# Designing a minibinder against a translational machinery protein

The target is a translational machinery protein from Hyphomicrobiales, possibly a single domain of it.

Target sequence: MQTQHAVAWLDHREAKVFFFDREQTEGVRLATALTHHQTHNKAGTIDGKRAQENQAFYNDIVGALQPAKEWLIVGPGSAKEELVKHIRSHHPRLEERIVGVEPADHPTEPQIVAHARKFFRAADRMLP

Starting minibinder: QLKIEVISGNGNLAWLAAIFFEAYKNYGDKDGAFSKKDREEILEKIFSRMSDKDFEEFKKYISQ

This is the structural model for those sequences.
């Protein structure tokens, strides 16, 4: 059994990674380790710890995505761009798997999957 | 330790497990973000939610 496509939705607190084929959809949720107010309330005083924990979070998302050969990355704000930068810096051989990076506010999980299925159908038709 | 959870409780857990099992069986650590320990941990998290029926279906997926 082989999977080709995944979608990751993320913000700065969590990520949802879905795998799908023609009939099936399954997914996992990842959460950041930083959940307390100190990271929010004192910018600059925990920058090293916050950066380290962000790297771990983005690394975990990459690990969850690796079963899939093609990745769509979506989400609100800058977290999706930060994930792409992380991949370019720490996993450069995997960067080629990223086939799209798109804004997505707070869709429901079915909306994430439906959009991804539509995206990959269009991308497949454009491939030679 | 991974902060990861399976989203679907009613879905095809056997298929999800097979995806990770077959992917990680074929990867070495040289290209992957997950260590061997991380790969084992995510599979354990999926397996822990699987019924006997799910394991029977999982066996069918990986025997192909």
């Amino acid at each position: 059994m082989q999977t080709q496509h995944a979608v990751a939705w993320l913000d700065h607190r969590e990520a949802k990674v879905f795998f799908f084929d023609r009939e099936q959809t399954e997914g996992v949720r990842l959460a950041t380790a930083l959940t307390h107010h100190q990271t929010h309330n004192k910018a600059g005083t925990i920058d090293g710890k916050r950066a380290q924990e962000n790297q771990a979070f983005y690394n975990d998302i990459v690990g969850a995505l690796q079963p899939a050969k093609e990745w769509l990355i979506v989400g609100p704000g800058s977290a999706k761009e930060e994930l792409v930068k992380h991949i370019r810096s720490h996993h450069p051989r995997l960067e080629e798997r990223i086939v799209g990076v798109e804004p997505a506010d707070h869709p429901t999980e079915p909306q994430i999957v439906a959009h991804a299925r539509k995206f990959f159908r269009a991308a497949d038709r454009m491939l030679p | 330790q991974l902060k990861i959870e399976v989203i679907s409780g009613n879905g095809n857990l056997a298929w999800l497990a097979a995806i990770f099992f077959e992917a990680y069986k074929n990867y070495g650590d040289k290209d992957g973000a997950f260590s061997k320990k991380d790969r084992e941990e995510i599979l354990e998290k999926i397996f822990s939610r699987m019924s006997d029926k799910d394991f029977e279906e999982f066996k069918k997926y990986i025997s192909q």

All structures and binding outcomes here are computed predictions, not laboratory measurements.

## 1. What does I7K do in the binder's first strand?

I7K decreases predicted affinity, so the starting design remains the reference, the best design so far. Binder Ile7 lies against target Lys16, Phe18 and Gly27 through Arg29. Lysine keeps the backbone hydrogen bond to Gly27 and forms a salt bridge with target Glu109, but leaves Lys16, Phe18 and Val28. The charge pair apparently cannot replace the fit of a branched hydrophobic side chain.

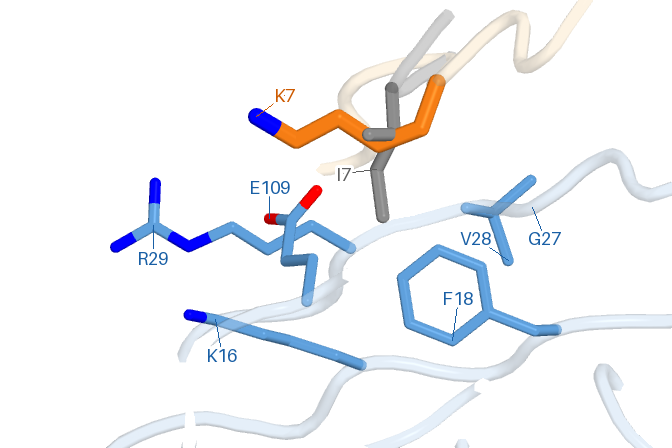
I7K beside target Lys16, Phe18 and Glu109, with the old side chain gray, the new one orange and target residues blue. Only one of the repeated predictions is pictured each time, with dashes for its possible hydrogen bonds; the description keeps to bonds found in a majority of the models.

## 2. How does W15L in the first helix fare?

Predicted affinity decreases sharply with W15L, and the mutation is dropped. Binder Trp15 spreads across target Met1, Phe19 through Asp21, and Gln24 through Glu26. The leucine variant cannot be placed reliably on the target, so its contacts are unknown. A smaller, nonaromatic side chain probably covers too little of this surface.

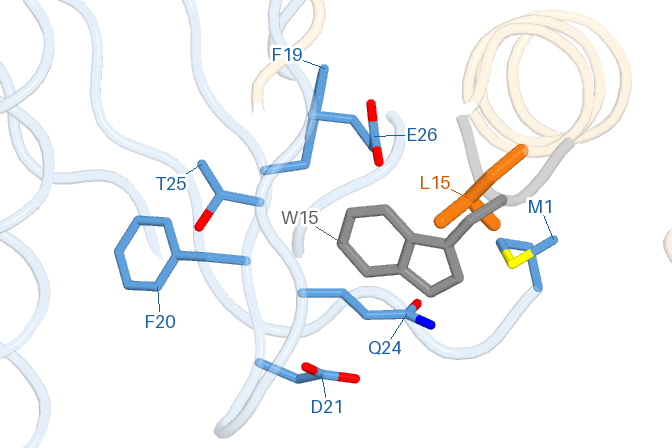
W15L among target Met1, Phe19, Phe20 and Glu26.

## 3. What happens with G11Q and N12T in the loop before that helix?

G11Q and N12T together cause a large decrease in predicted affinity, and neither is kept. Binder Asn12 hydrogen-bonds to target Gln24 and makes a backbone hydrogen bond with Glu26, whereas threonine only grazes Glu26. Binder Gly11 also brushes Glu26, and glutamine finds no stable partner. The lost bonds could be responsible, as could losing glycine's flexibility.

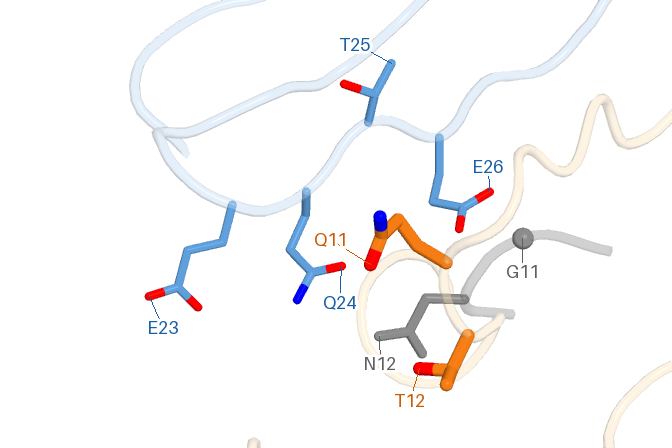
G11Q and N12T beside target Glu23 through Glu26.

## 4. What is the effect of D31E with Y61K?

D31E with Y61K leaves predicted affinity about the same, so the reference stands. Binder Asp31, in the loop after the first helix, forms a salt bridge with target Arg93 that fades to a faint contact with glutamate. In the third helix, binder Tyr61 rests on target Met1, which lysine hardly reaches. Neither original contact seems essential.

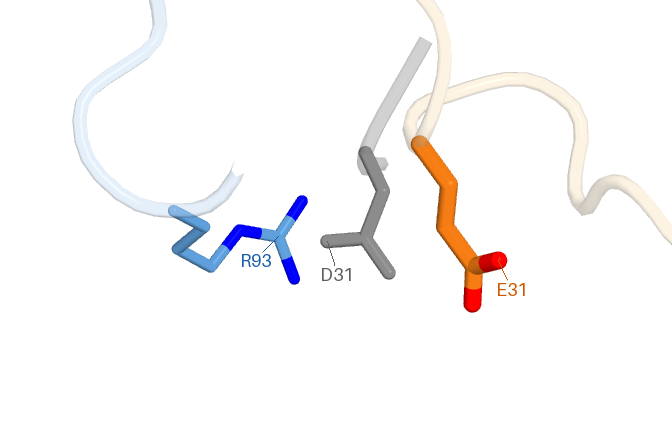
D31E near target Arg93.

## 5. How does the first helix respond to E22Q?

Predicted affinity is essentially unchanged by E22Q, which is not adopted. Binder Glu22 sits against target Met1 and hydrogen-bonds to its backbone, while glutamine only skims it. That bond appears to add little, perhaps because a chain end is mobile and exposed to water.

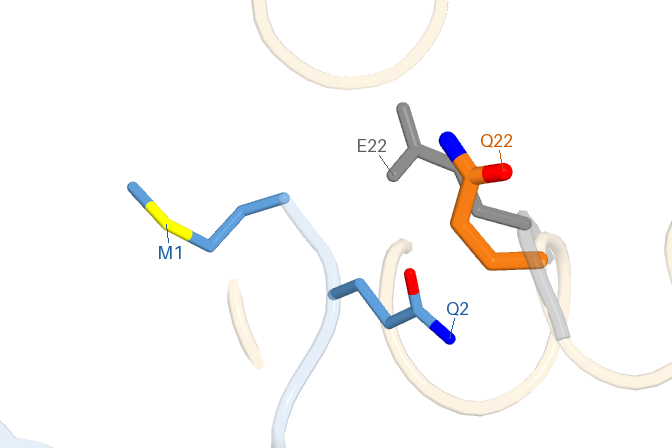
E22Q beside target Met1 and Gln2.

## 6. What follows from I4R and E22R?

With I4R and E22R, predicted affinity decreases greatly, and both are discarded. In the reference, Ile4 on the binder's strand meets target Val28 and Leu30, and binder Glu22 meets target Met1. The variant has no dependable bound arrangement. Putting a charge against the hydrophobic valine and leucine is a plausible cause, but neither arginine is tested alone.

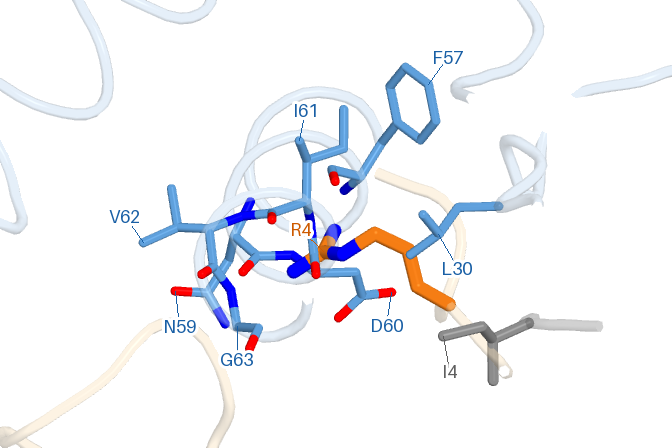
I4R, with the variant overlaid on the earlier design's pose, near target Leu30, Phe57 and Asp60.

## 7. How do S8R and E22Y compare with the reference?

S8R and E22Y decrease predicted affinity and are left behind. Binder Ser8, just past the strand, has no steady partner, and arginine merely brushes target Glu26. Binder Tyr22 lies against target Met1 and Gln2 without glutamate's hydrogen bond. A few contacts form elsewhere, but binder Ile4 loses target Val28. Since E22Q gives up the same hydrogen bond harmlessly, that loss is an unlikely explanation, and the cause remains unclear.

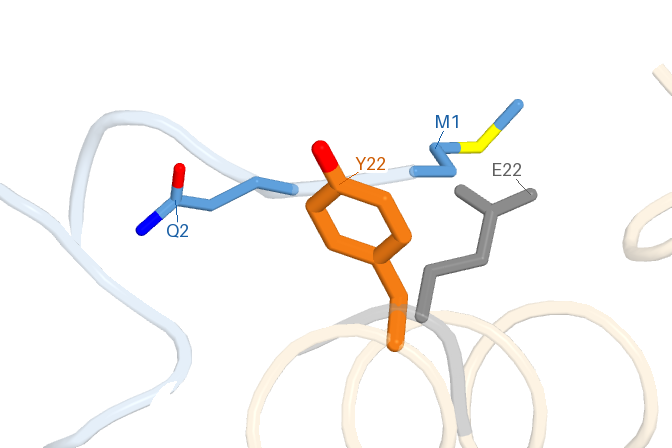
E22Y beside target Met1 and Gln2.

## 8. What do N12S and W15F do together?

Predicted affinity holds roughly level with N12S and W15F, and the reference stays. Binder Ser12 makes backbone hydrogen bonds with target Gln24 and Glu26. Binder Phe15 covers much of tryptophan's patch, though not target Phe19 or Thr25, and the neighboring loop gains hydrogen bonds to target Thr25 and Glu26. Set beside W15L, this suggests that position 15 needs an aromatic ring, although the new bonds may mask some cost.

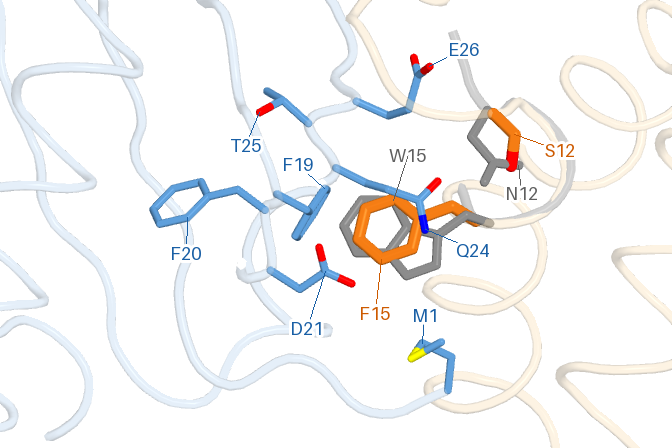
N12S and W15F near target Phe20, Gln24 and Glu26.

## 9. What does D31M do in the loop after the first helix?

D31M makes no appreciable difference to predicted affinity and is not retained. Methionine gives up the salt bridge to target Arg93 and lightly touches target His91. As in step 4, the bridge looks dispensable, which is common for charge pairs that compete with water.

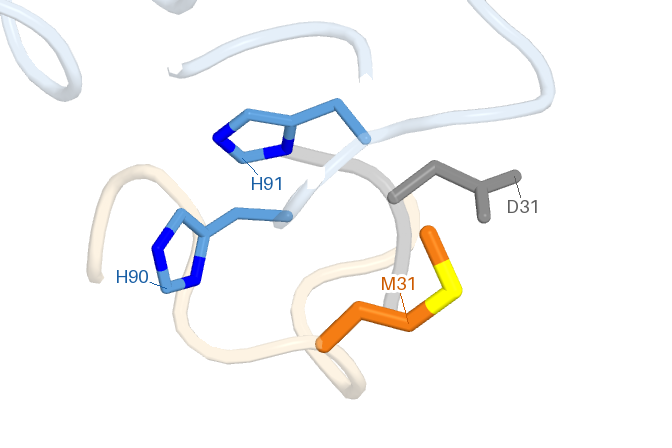
D31M near target His90 and His91, with the old binder overlaid on the new pose.

## 10. How do G9L and N10D in the loop after the strand fare?

G9L and N10D increase predicted affinity, and this variant becomes the reference. Neither original residue holds a steady contact. Now binder Leu9 lies against target Phe18 and Thr25, while binder Asp10 meets target Gln24 and hydrogen-bonds to the backbone of Thr25. Both also make backbone hydrogen bonds with target Glu26. Hydrophobic contact and a better anchored loop may each contribute, but this step cannot separate the mutations.

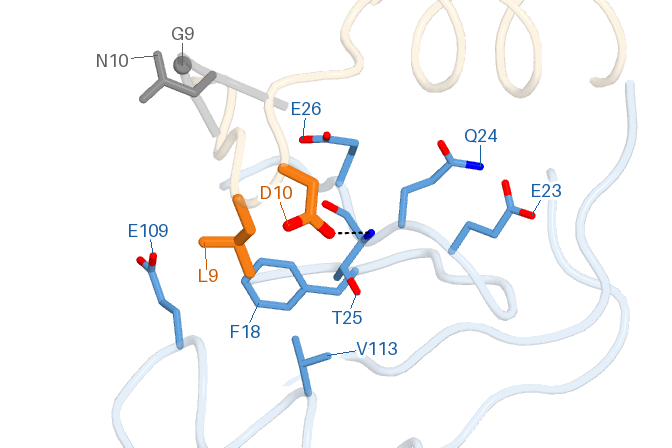
G9L and N10D near target Phe18, Gln24, Thr25 and Glu26, with the old binder overlaid on the new pose.

## 11. What happens with Q1N and I19V?

Q1N and I19V leave predicted affinity about where it is, so neither carries forward. At the binder's tip, Gln1 shares a backbone hydrogen bond with target Ala33, which asparagine only grazes. In the first helix, binder Ile19 touches target Met1 and Phe19, while valine touches Thr3, Phe19 and Pro67. The smaller branched side chain seems to serve similarly in this largely hydrophobic site.

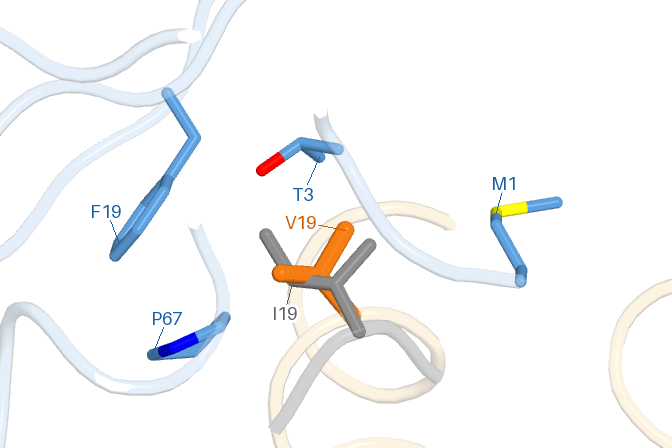
I19V among target Met1, Thr3, Phe19 and Pro67.

## 12. What is the effect of L9N with F20Y?

Predicted affinity decreases with L9N and F20Y, leaving the reference in place. Binder Asn9 keeps leucine's contacts with target Thr25 and Glu26 but loses Phe18. In the first helix, binder Tyr20 gains a hydrogen bond to the backbone of target Ala64 and loses phenylalanine's contact with Val28. Both mutations add polarity and shed a hydrophobic contact, so either could be responsible.

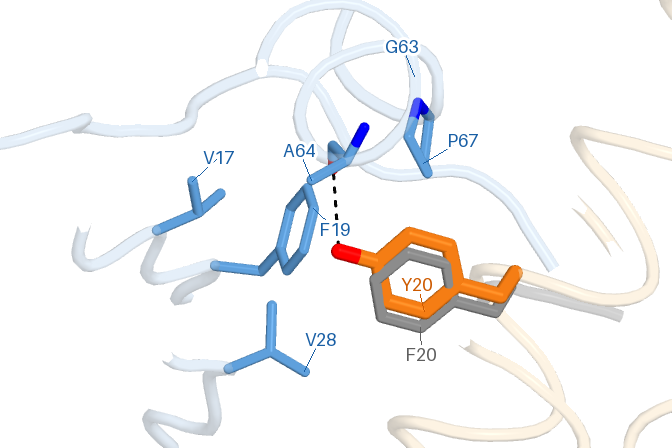
F20Y among target Phe19, Val28, Ala64 and Pro67.

## 13. What does I7K do when paired with I19K?

The pairing of I7K and I19K decreases predicted affinity and is set aside. Binder Lys7 again forms a salt bridge with target Glu109, this time keeping Phe18 but still losing Lys16. Binder Lys19 makes only glancing contacts where isoleucine rests on target Met1 and Phe19. Both sites probably prefer hydrophobic side chains, though only I7K is also tested alone.

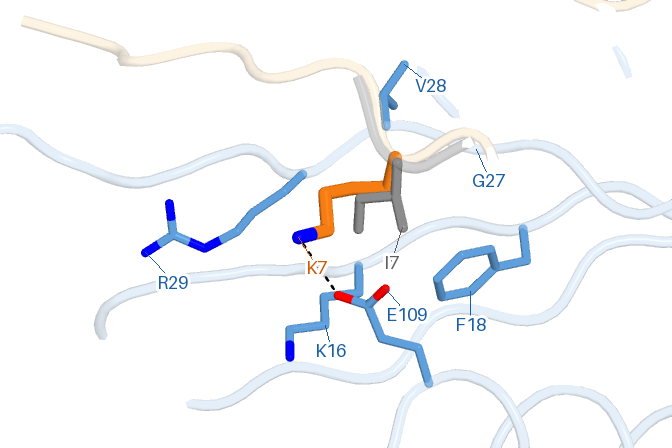
I7K beside target Lys16, Phe18, Arg29 and Glu109.

## 14. How do L9A and D31N compare with the reference?

L9A with D31N brings a decrease in predicted affinity, and neither is kept. Binder Ala9 retains target Thr25 and Glu26 but no longer reaches Phe18. Binder Asn31 hydrogen-bonds to target Arg93, which aspartate only brushes in this reference. Position 31 tolerates other substitutions, and both replacements of Leu9 lose Phe18, so that missing contact is the likelier cause.

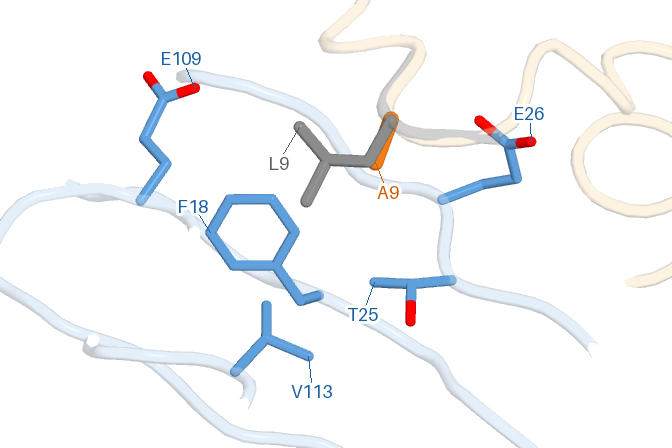
L9A near target Phe18, Thr25 and Glu26.

## 15. What follows from K30E and D31E?

Predicted affinity increases with K30E and D31E, and both enter the reference. Direct contacts do not explain it: binder position 30 has no stable partner before or after, and position 31 trades faint contacts with target His91 and Arg93 for one with Gln66. Elsewhere, binder Ile4 regains target Val28. The loop's more negative charge might help, but neither mutation can be credited alone.

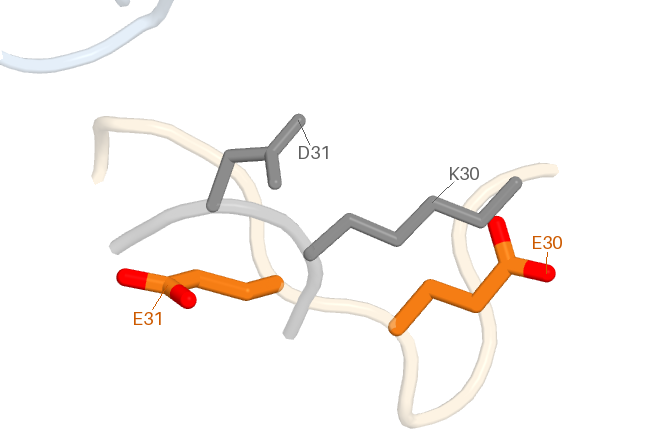
K30E and D31E, with the old binder overlaid on the new pose and no target residue close enough to draw.

## 16. What do A33P and I42V do together?

A33P and I42V produce little change in predicted affinity and are not taken up. Binder Ala33 makes backbone hydrogen bonds with target Asn59 and Gln66. Proline loses the latter while adding contact with target Gly63 and His91. In the second helix, valine gives up binder Ile42's light touch on target Val28. The gains and losses may simply cancel.

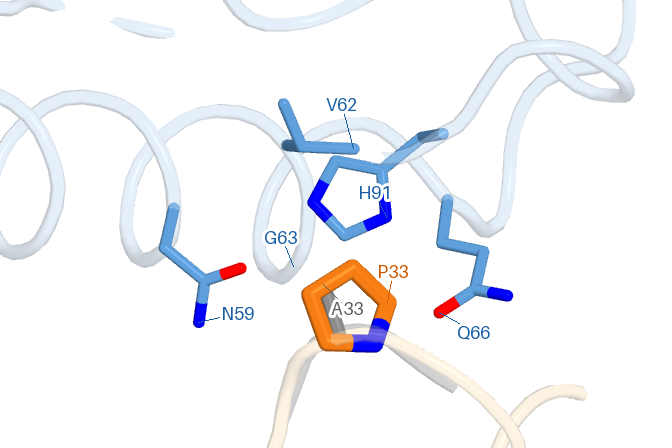
A33P among target Asn59, Val62, Gly63, Gln66 and His91.

## 17. How does the second helix respond to R39Y?

R39Y increases predicted affinity and joins the reference. Binder Arg39 has no steady contact, and tyrosine only skims target Gly63 and Gln66, so the benefit may be indirect. Binder Glu31 settles against target His91 and Leu94, and binder Ile42 against target Val28. Meanwhile binder Phe20 leaves target Ala64 and Pro67, and binder Leu9 leaves target Thr25, suggesting that the binder sits a little differently.

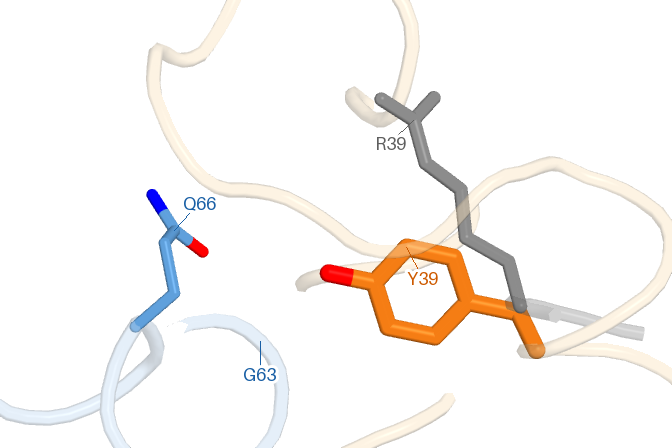
R39Y near target Gly63 and Gln66.

## The resulting design

The best design comes from step 17 and carries G9L, N10D, K30E, D31E and R39Y. Its predicted affinity is far above that of the start, and its interface is modelled with confidence.

Final sequence: QLKIEVISLDGNLAWLAAIFFEAYKNYGDEEGAFSKKDYEEILEKIFSRMSDKDFEEFKKYISQ

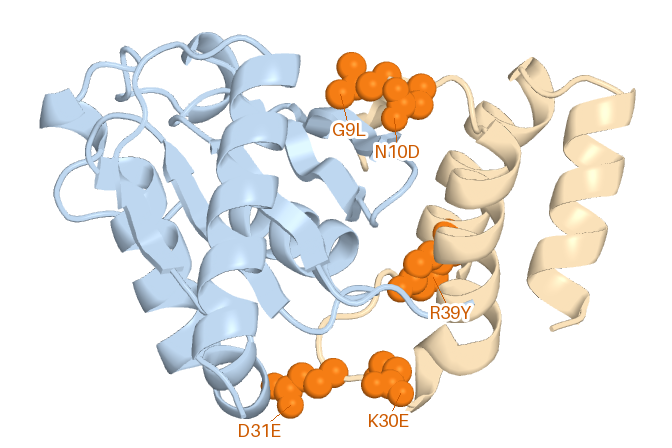
The whole final complex, with the target pale blue, the binder pale orange and side chains that differ from the start as orange spheres.

## What this target wants from a binder

The predictions favor a binder strand that pairs with the target backbone at Gly27, Arg29 and Ala31 and carries hydrophobic side chains: Ile4 against target Val28 and Leu30, and Ile7 against target Lys16 and Phe18. In the following loop, they favor Leu9 reaching target Phe18, with Asp10 and Asn12 hydrogen-bonding along target Gln24 through Glu26.

In the binder's first helix, the favored pattern is an aromatic ring at position 15, with isoleucine or valine at 19 and phenylalanine at 20 against target Phe19. Farther along the binder, glutamates at 30 and 31 and tyrosine at 39 are favored for less evident reasons. The salt bridge to target Arg93 and the hydrogen bond to target Met1 appear optional.

The predictions argue most directly against lysine at binder position 7, even with its salt bridge, and leucine at 15. Paired mutations also suggest avoiding charge at 4 or 19, small or polar residues at 9, and the combination of G11Q and N12T.